# Side-chain swaps in a minibinder against an I36 family protein

The target is a peptidase inhibitor family I36 protein from *Actinoplanes siamensis*.

Target sequence: MERQMRFIKKLAAGLAGTGIVAGAVVTSANPALASNETRAGCPSGYVCLYNTTSYDSGILAKWSSSGAHNLSNVYNDHVIYNNQTDNWIFKVCTGYNGAGCGAAYPQDTAWVLNFTPINSVYVGPS

Starting binder sequence: DEEIEKLLKKLYQIFKKNGMVFPPGSSVERILKATENSSFWKFIKNSENKKKAKSIIKKLKKLLEK

The predicted pose of the binder on its target:
Amino acid sequence: MERQMRFIKKLAAGLAGTGIVAGAVVTSANPALASNETRAGCPSGYVCLYNTTSYDSGILAKWSSSGAHNLSNVYNDHVIYNNQTDNWIFKVCTGYNGAGCGAAYPQDTAWVLNFTPINSVYVGPS
Amino acid sequence: DEEIEKLLKKLYQIFKKNGMVFPPGSSVERILKATENSSFWKFIKNSENKKKAKSIIKKLKKLLEK
């Protein structure tokens, strides 16, 4: 949580000073590009689930193929980032194999969600 | 600018109440562009929070016009 606030402040300050938008972490100096680049270790075309609520925690799981992807022992809050293209979405589902899915999360968005009741993640076209 | 930073902090707190965080590498401009998508606002169900966020966005856009 605090990392997201610091990140926002740094981006605002960086815009005032350089004219090139930094990447996901303080040390990234790459030009700002569309969701077609790797960001915070998440390749373009992927939905990435991180180990904690921080992008620095590393990726626990990532998916690019259409369909439901079952989870095992994923509890508490995690950040999940939709770095897909082609307007693909993800859903979090309380059952295995895509049973009981909720809202469709659009590309180029990120979310802190409680994964304790979640047993699969659906990825696919909207 | 301190005012822009303050407004972004307020906006983030409203988004966070709905589980929404900024994607990695987001600029102020990228965040504001995302709010132009009507589907974005479906995730902020509380009408007062929606009004507050839109007011903050209006102020941010004005400050960034130079």

All structures and binding effects described here are computed, and none is measured.

## E5Y

Swapping E5 for tyrosine in the binder's first helix leaves predicted affinity about the same. The glutamate has no lasting target contact, while the ring reaches target L11 to no evident benefit. The starting design remains the baseline.

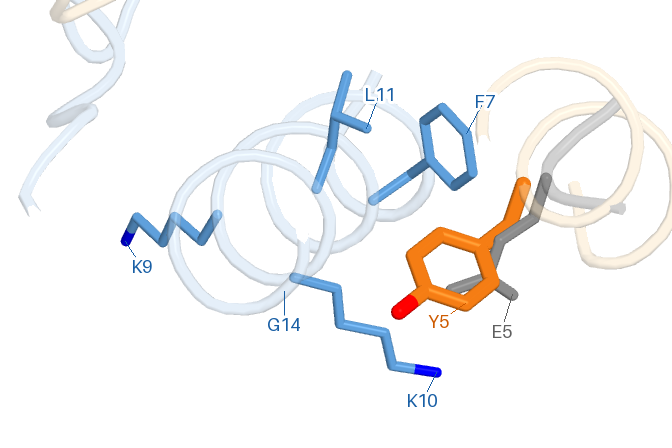
E5Y near target F7, K10 and L11, with the old side chain gray, the new one orange and target residues blue. Dashes in these pictures mark polar contacts in a single prediction; the text counts only contacts that most of the models share.

## V21M

V21M, in the binder's loop after helix 1, is predicted to weaken binding. Valine forms a backbone-to-backbone hydrogen bond with target A110 and rests against A110 and W111. With methionine, the complex cannot be modelled reliably. A short, β-branched residue may better support this strand-like pairing, and V21 stays.

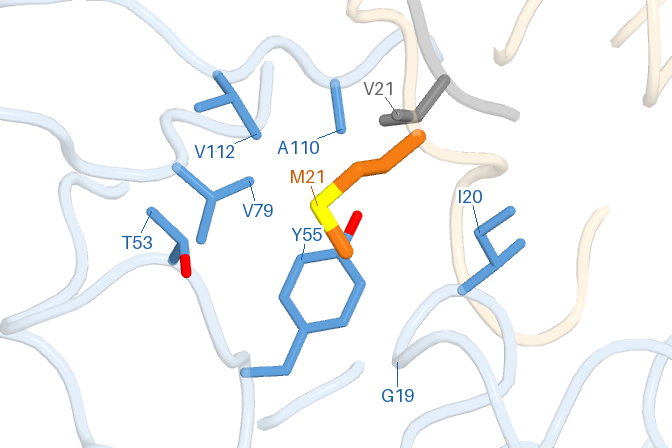
V21M with target Y55, V79, A110 and V112.

## K9H

K9H in binder helix 1 makes little difference to predicted binding. Neither side chain holds a target contact, and the baseline stands.

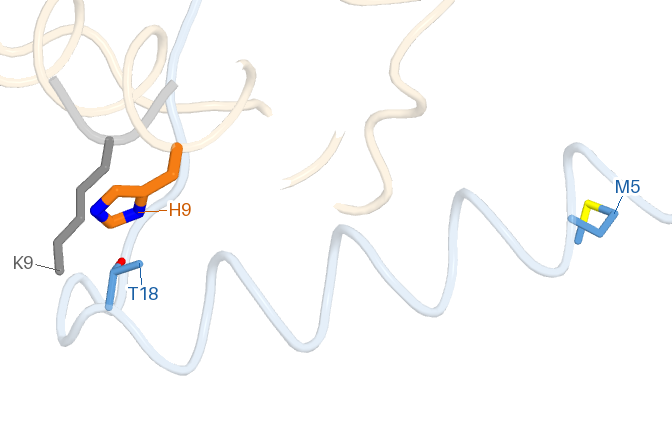
K9H with target M5 and T18.

## E29K

Predicted affinity holds steady with E29K, a charge reversal in binder helix 2. Neither residue consistently touches the target, although binder F43 loses contact with target P106. The swap is not kept.

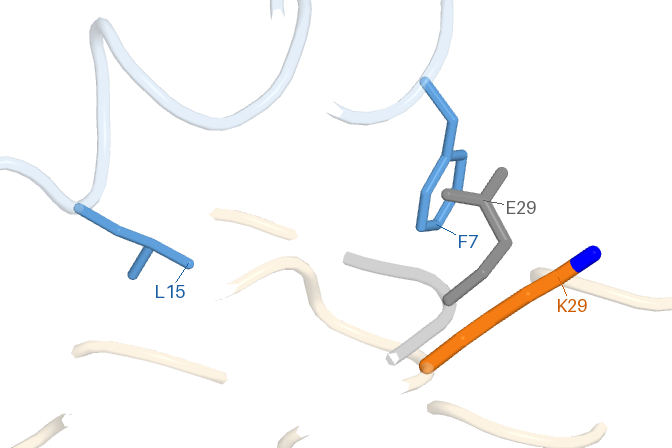
E29K with target F7 and L15.

## F43L

With F43L in helix 3, the binder is about as likely to bind, by the model. Leucine keeps the ring's contacts with target A103, Y105 and W111 but gives up P106. Binder F40 picks up P106 and W111, perhaps compensating. The baseline is unchanged.

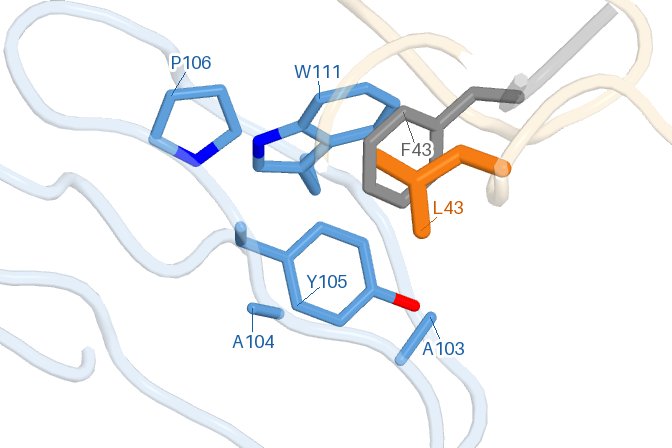
F43L with target A103, Y105, P106 and W111.

## S27F

Predicted affinity decreases with S27F, just before binder helix 2. Serine has no persistent target contact, yet the phenylalanine variant finds no dependable placement on the target. The bulky ring may disturb the binder's loop, though no contact shows this. Serine is retained.

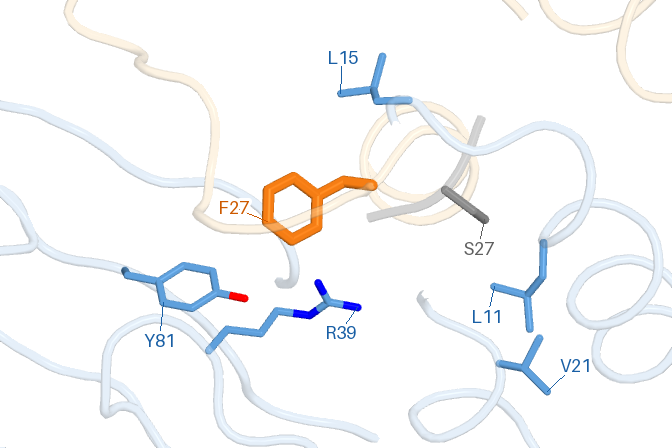
S27F with target L11, L15, V21, R39 and Y81.

## F22W

The loop swap F22W is predicted to strengthen binding. Phenylalanine hydrogen-bonds through its backbone to target Y55, whereas tryptophan only grazes Y55 and A110. As the binder resettles, its V21 takes over the Y55 bond, its P23 meets Y55 and its F40 meets target T109, while contacts with target A110, T109 and R39 lapse along the loop. The larger ring may act by repositioning its neighbors. This variant becomes the baseline.

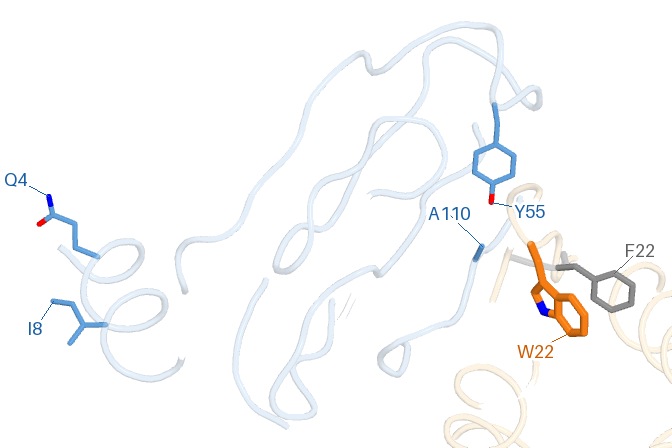
F22W with target Q4, I8, Y55 and A110.

## F43H

Predicted affinity increases greatly with F43H. Histidine preserves the contacts with target A103, Y105 and W111 and adds a hydrogen bond to the backbone of target A104. Binder K42 also reaches A103. A polar ring plausibly suits this site, where exposed backbone borders nonpolar side chains. H43 joins W22 in the baseline.

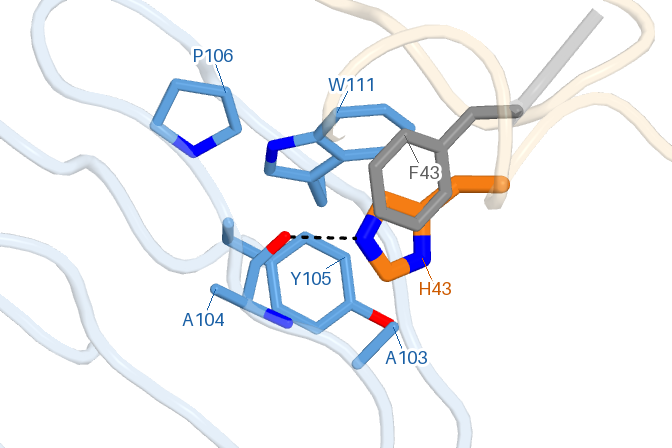
F43H with target A103, A104, Y105, P106 and W111.

## M20L

M20L makes the binder less likely to bind, by the model. Both loop residues lie against target W111, so the contacts do not explain the loss. Unbranched methionine may fit the indole more easily, and it is kept.

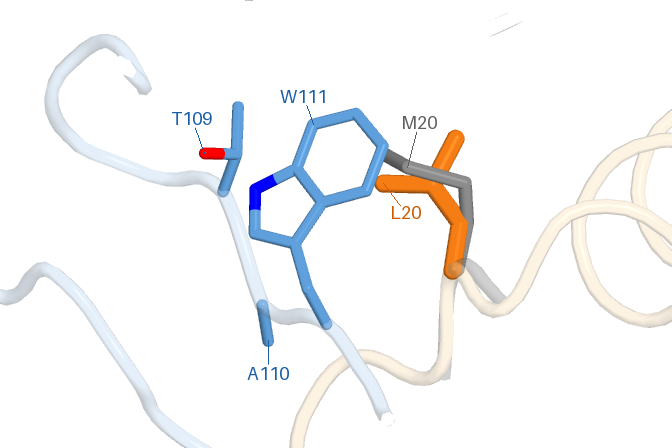
M20L with target T109, A110 and W111, the old binder overlaid on the new pose.

## S39M

S39M in binder helix 3 has no appreciable effect on predicted affinity. Serine skims target A104 and P106, while methionine contacts both and extends to I89. Binder P23 gains target A40, but binder K42 loses A103. The added hydrophobic contact brings no net benefit, so the baseline keeps serine.

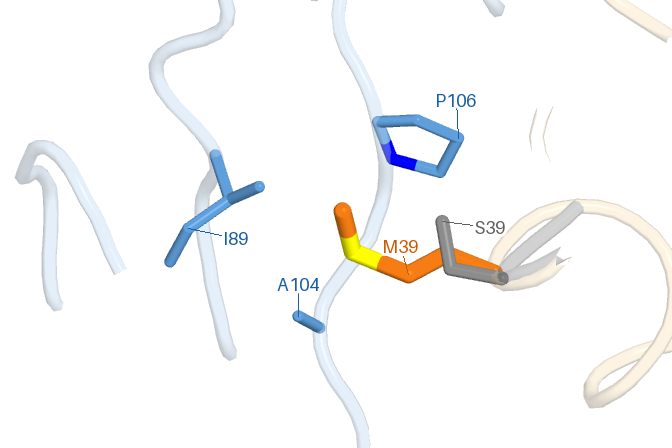
S39M with target I89, A104 and P106, the old binder overlaid on the new pose.

## W22L

W22L is predicted to weaken binding. In the current baseline, tryptophan hydrogen-bonds to the backbone of target D108 and lies against T109 and A110. Leucine has only a backbone bond to target Y55, though binder V21 gains W111. Since tryptophan also outperforms phenylalanine, its size or its indole NH may matter. W22 remains.

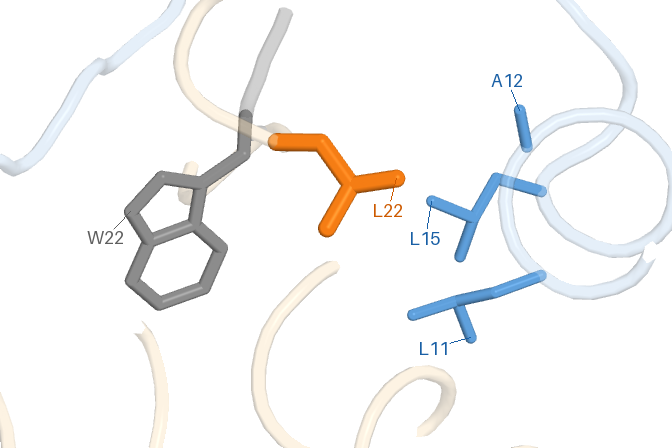
W22L with target L11, A12 and L15, the old binder overlaid on the new pose.

## P23R

Predicted affinity decreases sharply with the loop swap P23R. Proline nestles against target R39, Y55 and Y81. Arginine keeps Y81 and forms a salt bridge with target D108, but leaves Y55 and brings positive charge close to R39. Binder F40 also loses target T109. Repulsion and a less rigid loop probably outweigh the salt bridge, and proline stays.

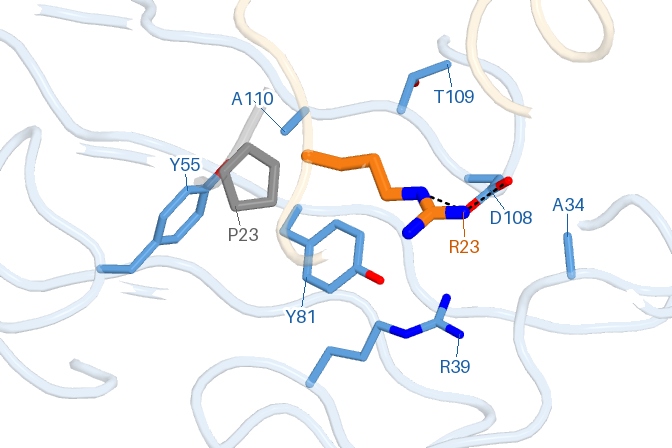
P23R with target R39, Y55, Y81 and D108, the old binder overlaid on the new pose.

## H43N

The H43N variant is far less likely to bind, by the model. Asparagine keeps the hydrogen bond to target A104 and the contacts with Y105 and W111, but both it and binder K42 lose A103, and binder V21 loses target V112. New polar links, from binder S26 to target R39 and binder R30 to target E37, do not compensate. Histidine, which is retained, seems to succeed by combining the hydrogen bond with the packing that phenylalanine and leucine offer.

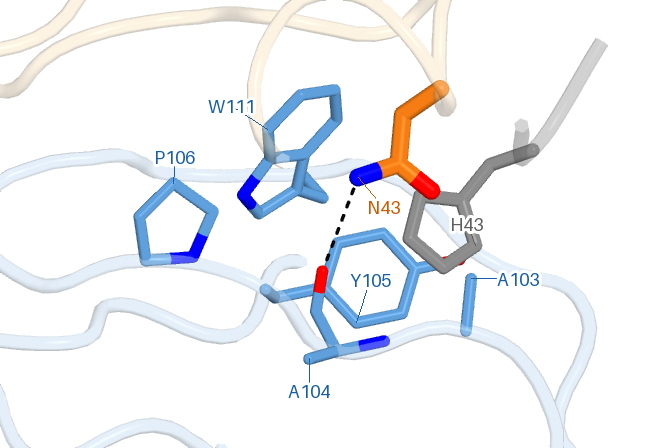
H43N with target A103, A104, Y105, P106 and W111.

## R30K

R30K in binder helix 2 leaves predicted binding essentially unchanged. Both residues hydrogen-bond to target N36. Lysine touches target D108 without arginine's salt bridge and sits near the like-charged R39, suggesting that the bridge is dispensable. The baseline keeps R30.

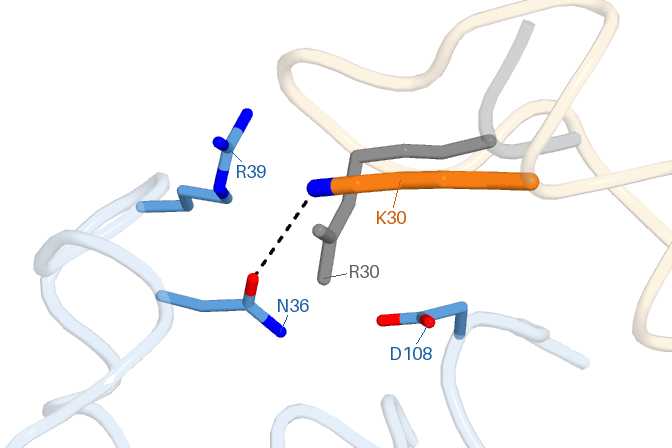
R30K with target N36, R39 and D108.

## F40L

Predicted affinity increases with F40L in binder helix 3. Phenylalanine contacts target T109 and W111, while leucine keeps W111 and trades T109 for P106. Binder R30 also settles against target R39. The compact, branched side chain may fit better between the proline and tryptophan rings. L40 enters the baseline alongside W22 and H43.

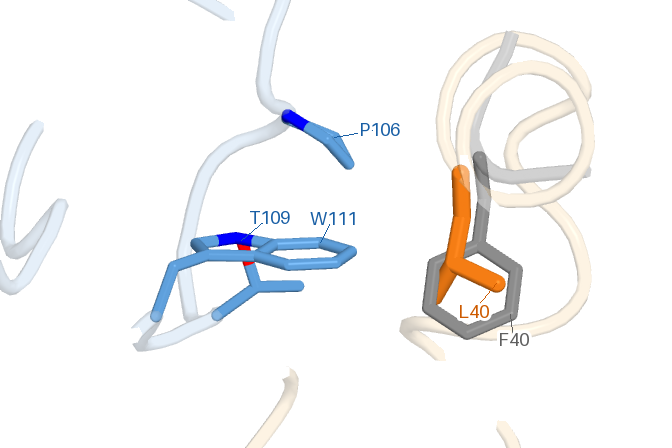
F40L with target P106, T109 and W111, the old binder overlaid on the new pose.

## L40M

L40M is predicted to weaken binding substantially. Methionine keeps target P106 and W111 and, like phenylalanine, reaches T109. The binder's loop rearranges: V21 loses its packing with target A110 and takes the Y55 bond from W22, W22 engages target D108 and T109, and P23 leaves T109. Leucine's shape may seat the binder better than either longer side chain, and L40 stays.

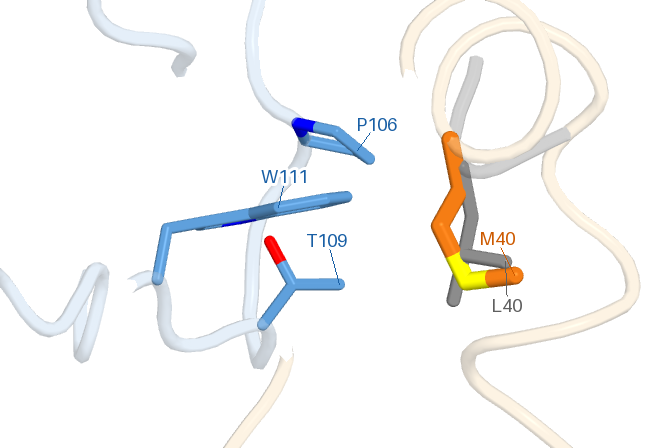
L40M with target P106, T109 and W111.

## I56L

The model finds the I56L variant no more or less likely to bind. Neither isomer, in binder helix 4, maintains contact with the target, and the baseline is unchanged.

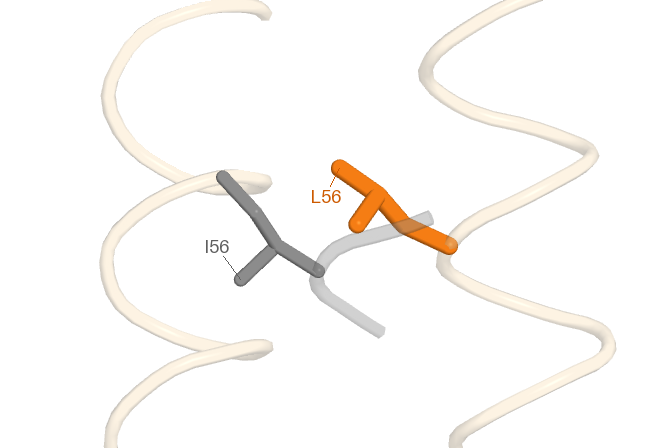
I56L, with no target residue close enough to be drawn.

## K9R

Predicted affinity stays level with K9R. Like lysine and histidine at this binder position, arginine finds no regular target partner. The swap is not carried forward.

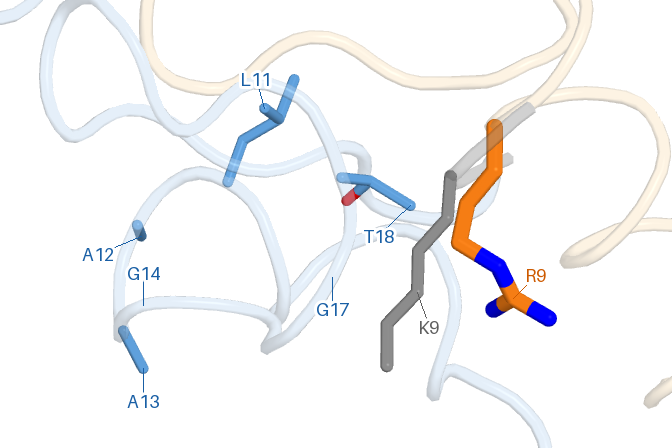
K9R with target L11, A12, A13, G14, G17 and T18.

## Y12L

Y12L in binder helix 1 is predicted to weaken binding. Neither residue has a stable target contact, but binder residues 21–23 rearrange as they do with L40M. Tyrosine may therefore support the loop indirectly, and it is retained.

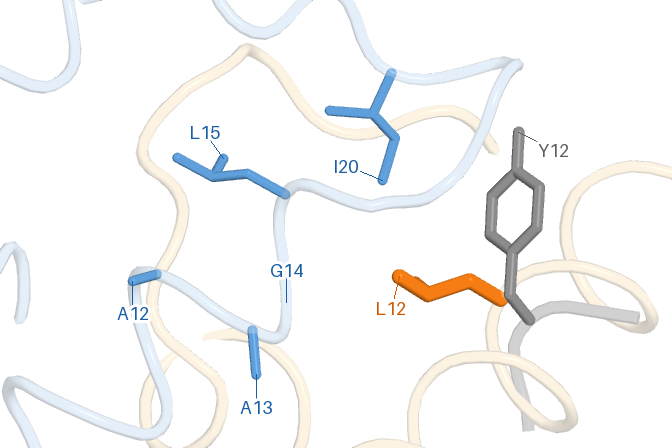
Y12L with target A12, A13, G14, L15 and I20.

## The final design and the target's preferences

The best design carries F22W, F40L and F43H. Its interface is modelled with confidence, and its predicted affinity is far higher than that of the starting binder.

Final binder sequence: DEEIEKLLKKLYQIFKKNGMVWPPGSSVERILKATENSSLWKHIKNSENKKKAKSIIKKLKKLLEK

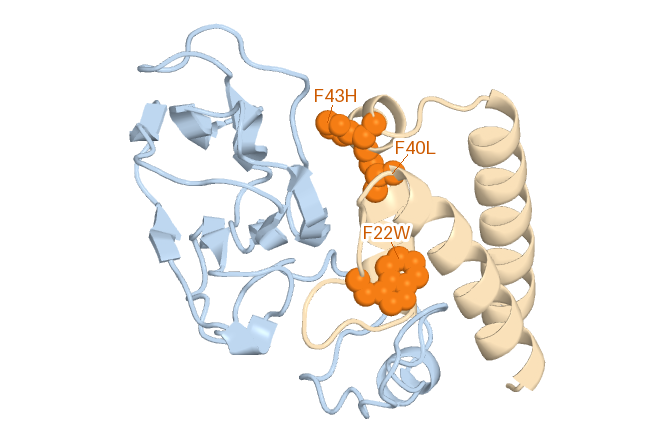
The final complex, with the target pale blue, the binder pale orange and side chains that differ from the start as orange spheres.

The predictions favor an interface carried by the binder's loop at 19–24 and its third helix. In the loop, G19 and V21 pair with the backbone of target V112 and A110. The preferred side chains are flexible methionine at 20 against target W111, compact valine at 21, and bulky tryptophan at 22, whose contacts vary between models. Rigid proline is favored at 23 beside target Y81, while binder P24, never swapped, contacts target R39, A40, Y55 and Y81.

On helix 3, the predictions favor branched leucine at 40 against target P106 and W111. At 43 they favor histidine, which fits against target A103, Y105 and W111 while hydrogen-bonding to the A104 backbone. Binder position 30 accepts arginine or lysine, and the swaps tried at 5, 9, 29, 39 and 56 matter little.

They disfavor leucine at binder 20 or 22, methionine at 21 or 40, arginine at 23 near target R39, and asparagine at 43. Binder Y12 and S27 are also best preserved, since replacing them lowers predicted affinity even though neither holds a direct target contact.